The binder covered a surface made of a helix, neighbouring strands and the loops between them, on a bacterial putative Se/S carrier protein-like domain-containing protein. All structures and effects described here were computed, and none rests on a binding measurement.

Target sequence: MTKTIDEGIVVFYNTHDAIKADNICDTEKIDAGLVPVHPSISLGCGFMLKISWNNFSSLIELLEKENVRYKALYYSRKTGIKREVELLYEDNDIPEINK

Starting design, a three-helix minibinder of 85 residues: PTEAERWGERFLREYDSPDLPAYAPQLEEQIREVEELVAYYRRLLAEAPDDPEIRRDYRKGLMLKAMNLAILARIHALEEARRGQ

The two are predicted to dock like this:
């Protein structure tokens, strides 16, 4: 039976924000892992926060409550040795377009 | 083994892939970035040596650095083995 692992991924603008988010998870006892970003993820800094998909929405709510900015959100599914990664949200500042 | 070494081994088990050597330039950039962050926390810690939050962040920076270095060393070893064939 091939095991499927569904995860949520948060990509940050810089490493300081990634560490801050990991600290918040430690305080709130949320089981997330701070890991290097895979090459297929080209947004944000070189570290990302990875968490089980079941806990992803809770993590996002917490980051927003604590005013931690994030650059992008991804869904990741690993089936055996295959990993598929889907962009869910990207924070794109479109300066001066406004309005 | 250190905590950082365990993290590096865990990462390699999870992300083992034929494309792993392509990570090397990204890891080198990440190492430079985290070295700058570690230097920043070291400076803050010199001014506030008993601050547990600064100490925690410094330790996480050191762990991220060590993890990236372990992964990079593994990638270089794979590259050396390929050239030696």
């Amino acid at each position: 039976m091939t095991k499927t692992i569904d995860e949520g991924i948060v990509v940050f603008y810089n490493t300081h924000d990634a560490i801050k988010a990991d600290n918040i998870c430690d305080t709130e006892k949320i089981d997330a892992g701070l890991v290097p970003v895979h090459p297929s993820i080209s947004l944000g800094c070189g570290f990302m926060l990875k968490i089980s998909w079941n806990n992803f929405s809770s993590l996002i709510e917490l980051l927003e409550k604590e005013n931690v900015r994030y650059k992008a959100l991804y869904y990741s599914r690993k089936t055996g040795i295959k990993r598929e990664v889907e962009l869910l949200y990207e924070d794109n500042d479109i300066p001066e377009i406004n309005k | 083994p250190t905590e950082a070494e365990r993290w590096g081994e865990r990462f390699l088990r999870e992300y083992d892939s034929p494309d792993l050597p392509a990570y090397a330039p990204q890891l080198e950039e990440q190492i430079r970035e985290v070295e700058e962050l570690v230097a920043y926390y070291r400076r803050l810690l010199a001014e506030a040596p008993d601050d547990p939050e600064i100490r925690r962040d410094y330790r996480k920076g050191l762990m991220l650095k060590a993890m990236n270095l372990a992964i990079l060393a593994r990638i270089h070893a794979l590259e050396e083995a390929r050239r030696g064939q």

Each variant was made from, and compared with, the best binder so far, called the parent.

The first variant was L37I/D57K/L64V. L37 had rested against target T15, H16 and I19, D57 had touched target I19 and hydrogen-bonded to N23, and L64 had contacted target I19, L34 and F47. Predicted affinity fell sharply, and the binder could not be placed reliably. Two β-branched residues in helices and a charge reversal were all plausible causes, but could not be separated.

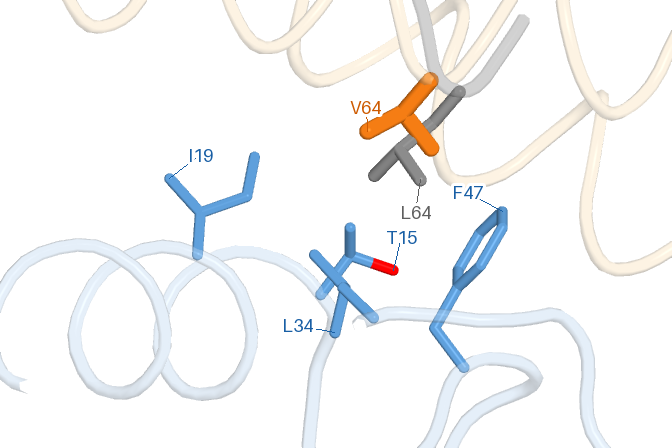
L64V, with the variant laid onto the parent's pose, showing the old side chain in gray, the new one in orange and target T15, I19, L34 and F47 in blue. Throughout, dashed lines are the polar contacts of just the one model drawn; the text goes by what most predictions agree on, which may be fewer bonds.

E14F replaced a first-helix glutamate that formed salt bridges with target K50 and R83 but also lay near the like-charged target E7. The variant came out behind in the prediction. The ring leaned on target R83, which binder Y15 no longer touched. Contacts gained elsewhere apparently did not repay the lost salt bridges.

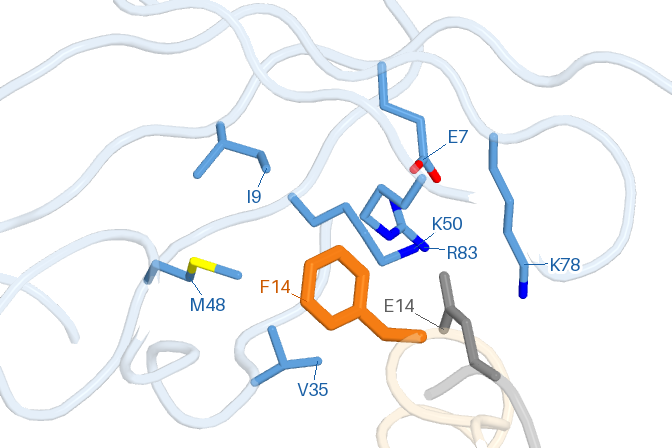
E14F with target E7, K50 and R83.

K60Y altered a third-helix lysine that lay along target I19, paired with D22 and D26, and hydrogen-bonded to N23. The variant was expected to be a much weaker binder. No dependable pose emerged, probably because a neutral, rigid ring could not replace a flexible cation beside two acidic residues.

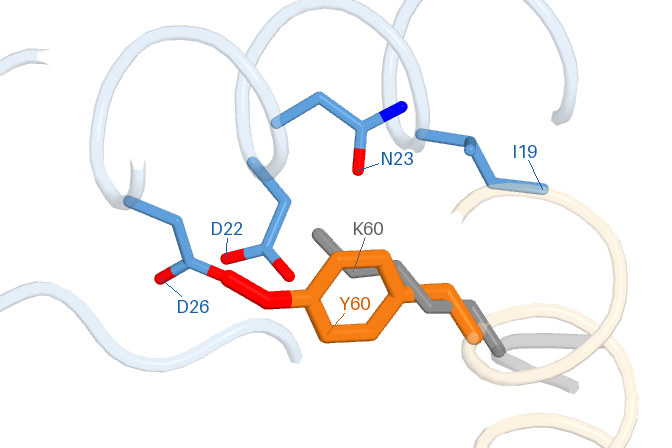
K60Y with target I19, D22, N23 and D26.

In Q26I/R56N/L64M, the original Q26 had no stable partner, R56 had hydrogen-bonded to target N23, and L64 had met target I19, L34 and F47. Predicted affinity was essentially unchanged, and the parent was kept. I26 found no lasting contact, N56 preserved the hydrogen bond, and M64 added target T15 to leucine's partners, suggesting that this patch accepted another flexible nonpolar side chain.

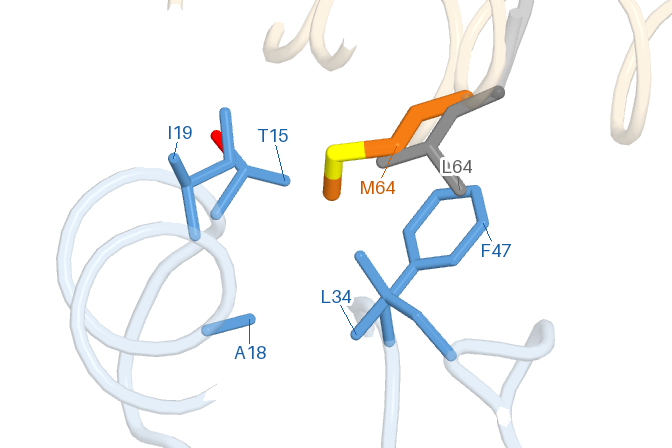
L64M with target T15, I19, L34 and F47.

Q26F changed the same unengaged second-helix glutamine on its own. Predicted affinity rose greatly, and the variant became the parent. F26 settled against target loop residues L43 and G44, while binder Y15 reached target I41 and the backbone of binder L12 hydrogen-bonded to target H38. The ring probably covered loop surface that neither glutamine nor isoleucine had engaged.

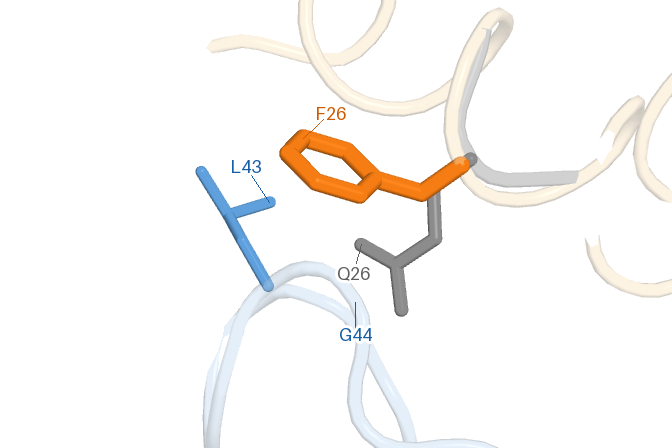
Q26F with target L43 and G44, the old binder laid onto the new pose.

D16S/E33Y/N68M followed. D16 had grazed target S40, E33 had hydrogen-bonded to the side chain and backbone of target T15, and N68 had touched target F47. This variant was expected to be a weaker binder. M68 spread over target P36, G46 and F47, but S16 and Y33 held no stable contacts, and binder E14 lost its bridge to target K50. Losing the bonds to target T15 was a likely cost, although no edit was isolated.

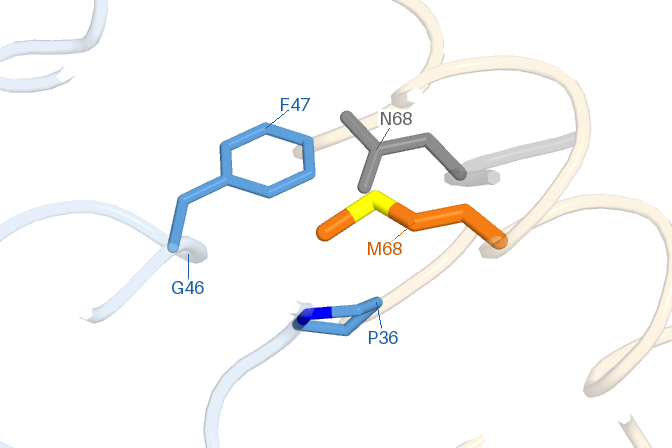
N68M with target P36, G46 and F47.

Y15V changed a binder loop residue that lay against target H38, I41, R83 and V85. It came out far behind in the prediction. Valine reached only target H38 and P39, and the backbone bond from binder L12 disappeared. The side chain seemed too short to span the target's loop and strand as tyrosine had.

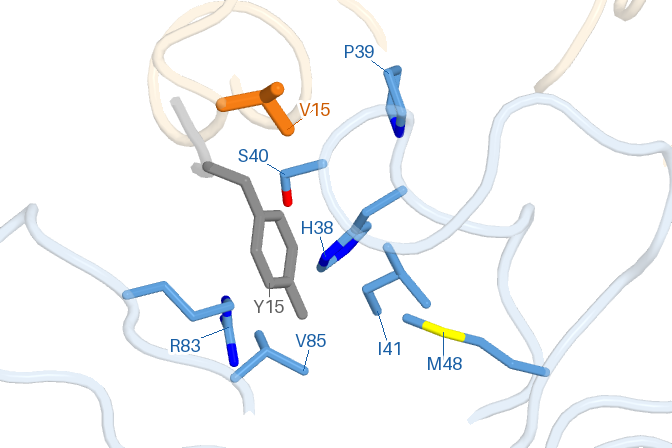
Y15V with target H38, P39, I41, R83 and V85.

W7F/F26Q/L37Y involved a tryptophan that skimmed target V35 and P36, the phenylalanine on target L43 and G44, and a second-helix leucine that now touched only target T15. Predicted affinity rose, and all three edits were carried forward. Y37 covered target T15, H16 and I19, whereas F7 had no stable partner and Q26 only brushed target G44 and C45. Broader coverage of the target helix was the likeliest explanation for a gain that came despite the removal of F26.

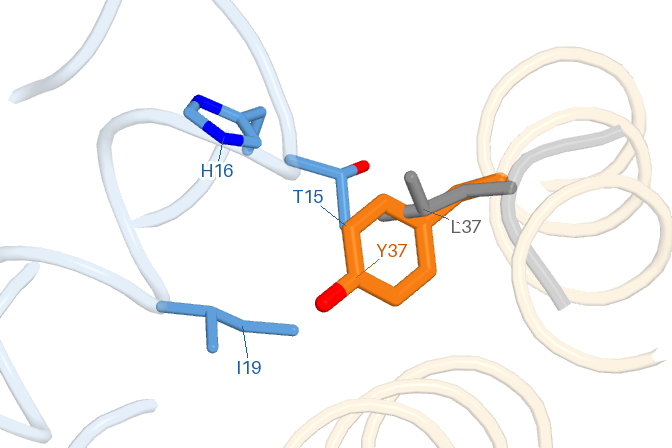
L37Y with target T15, H16 and I19.

D16P replaced a loop aspartate in faint contact with target H38 and S40. The prediction put it level with the parent, which was retained. Proline rested on target S40 and formed a backbone hydrogen bond with it, but these contacts brought no evident benefit.

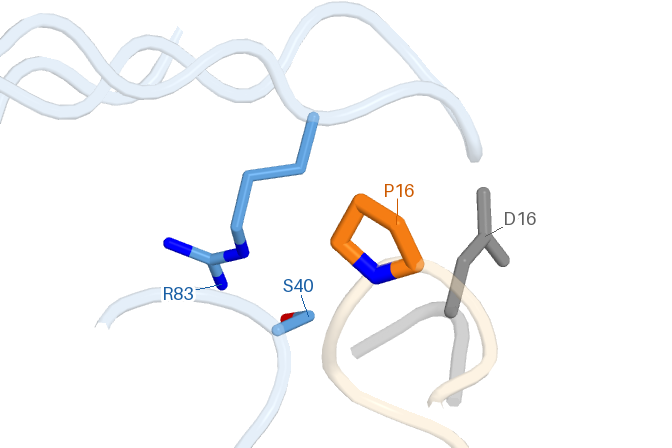
D16P with target S40 and R83.

S17T altered the adjacent loop serine, which had no lasting target contact. Predicted affinity hardly moved, and the edit was not kept. Threonine was equally unengaged, consistent with a position at the margin of the interface.

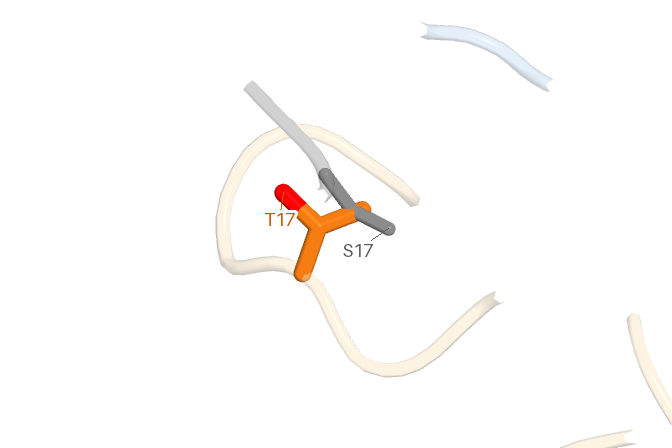
S17T, the old binder laid onto the new pose, with no target residue near enough to draw.

K60Y was then made in the current parent, where the lysine still engaged target I19, D22, N23 and D26. Predicted affinity dropped steeply. The binder again lacked a reliable pose, suggesting that Y37 on the same target helix could not compensate for the missing charge pairs.

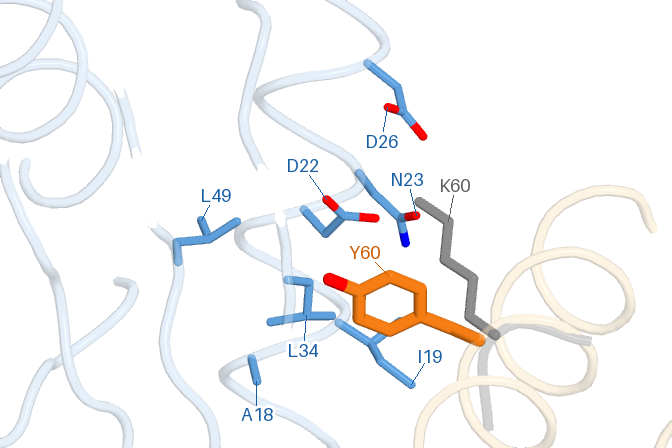
K60Y, the variant laid onto the parent's pose, with target I19, D22, N23 and D26.

S17T/Y37L/R42E changed two residues without stable partners, together with the tyrosine covering target T15, H16 and I19. The variant came out behind in the prediction. T17 hydrogen-bonded to target H38, but L37 retained only target T15, to which binder E33 lost its hydrogen bonds. Since S17T alone had been neutral, this supported a role for Y37, although the charge reversal at binder position 42 may have contributed.

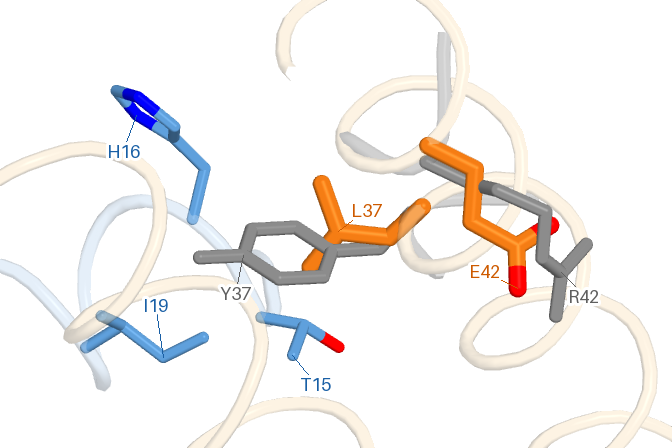
Y37L and R42E with target T15, H16 and I19.

K60W put tryptophan in place of the lysine that bridged target D22 and D26 and contacted I19 and N23. A far weaker binder was expected. As with tyrosine, no trustworthy pose resulted, implying that added nonpolar bulk was no substitute for a slender, positive side chain.

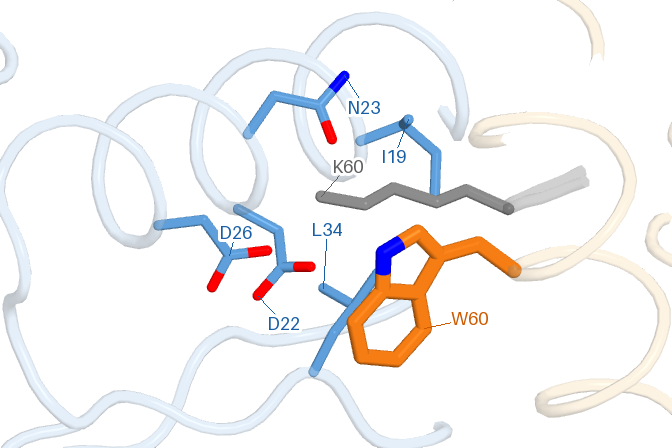
K60W with target I19, D22, N23, D26 and L34.

S17Q lengthened the unpartnered loop serine. Predicted affinity stayed about the same, and the parent stood. Glutamine reached target H38 and S40, but contacts at this edge were perhaps too exposed to matter.

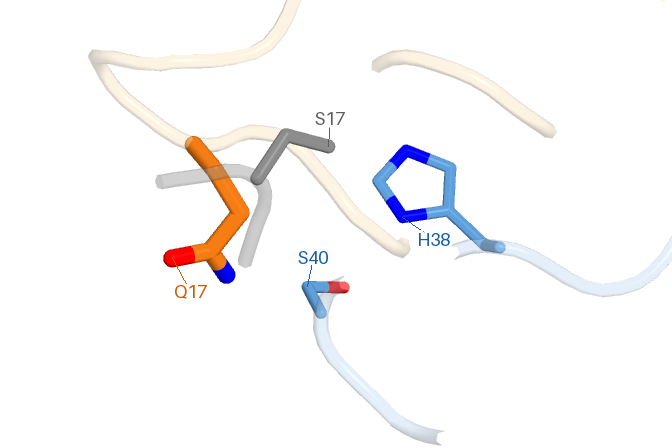
S17Q with target H38 and S40.

In D16P/D57S/N68D, D16 had lightly touched target H38 and S40, D57 had hydrogen-bonded to target N23, and N68 had rested on target F47. The variant came out even in the prediction and was not adopted. Each new residue kept its predecessor's contacts, suggesting that the bond from binder position 57 needed no negative charge.

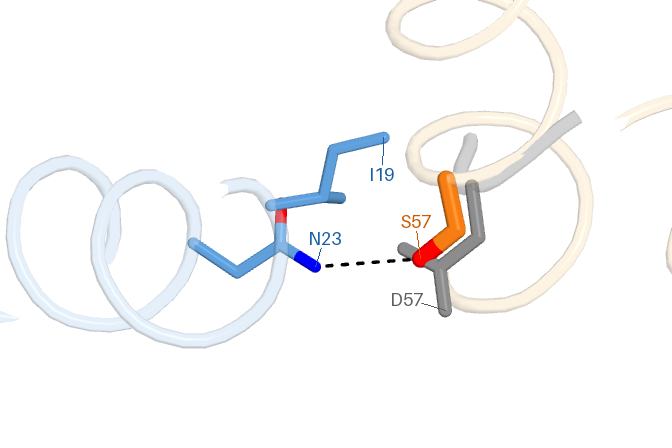
D57S with target I19 and N23.

S17T/E36A/N68D changed two residues lacking stable contacts, along with the third-helix asparagine on target F47. Predicted affinity was comparable to that of the parent, which remained in place. T17 touched target H38 and P39, A36 stayed unengaged, and D68 remained on target F47, probably because aspartate resembles asparagine in shape.

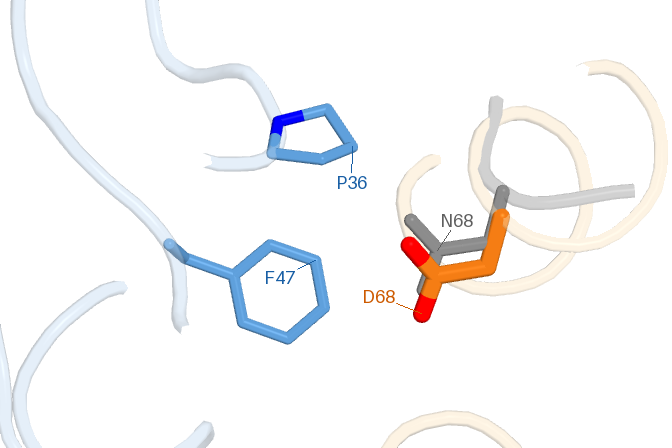
N68D with target P36 and F47.

The best design overall came from W7F/F26Q/L37Y: PTEAERFGERFLREYDSPDLPAYAPQLEEQIREVEEYVAYYRRLLAEAPDDPEIRRDYRKGLMLKAMNLAILARIHALEEARRGQ

Because binder position 26 had returned to glutamine, this design differed from the start only by W7F/L37Y. It was expected to be a much stronger binder than the starting design, and its interface was modelled with confidence.

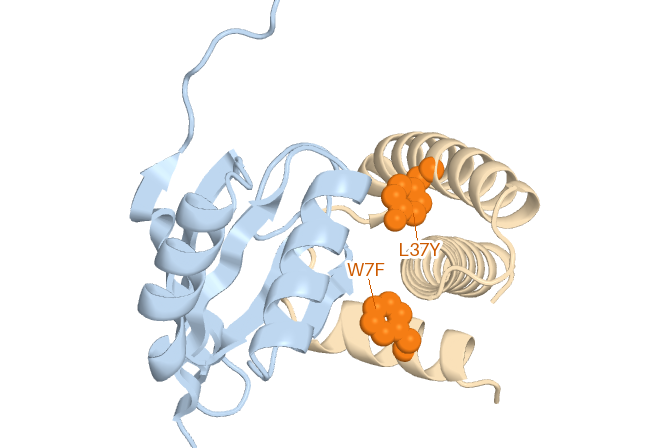
The final complex, with the target in pale blue, the binder in pale orange and side chains that differ from the start as orange spheres.

Against the target helix, the predictions favored lysine at binder position 60 to pair with target D22 and D26, and tyrosine at 37 to cover target T15, H16 and I19. These were accompanied by glutamate at binder position 33, bonding to target T15, and polar residues at 56 and 57, bonding to target N23. In the nonpolar centre, leucine or methionine at binder position 64 suited target I19, L34 and F47, while binder F11, M67 and I71 covered target P36. On the far side, the predictions favored glutamate at binder position 14 for target K50 and R83, and tyrosine at 15 to span target H38, I41 and R83. Phenylalanine at binder position 26 helped when introduced alone, but was never tried alongside Y37. The edits to avoid were aromatic residues at binder positions 60 and 14 and valine at 15, with less certain evidence against tyrosine at 33 and against any single member of L37I/D57K/L64V. Extra contacts from binder loop positions 16 and 17 offered little predicted gain.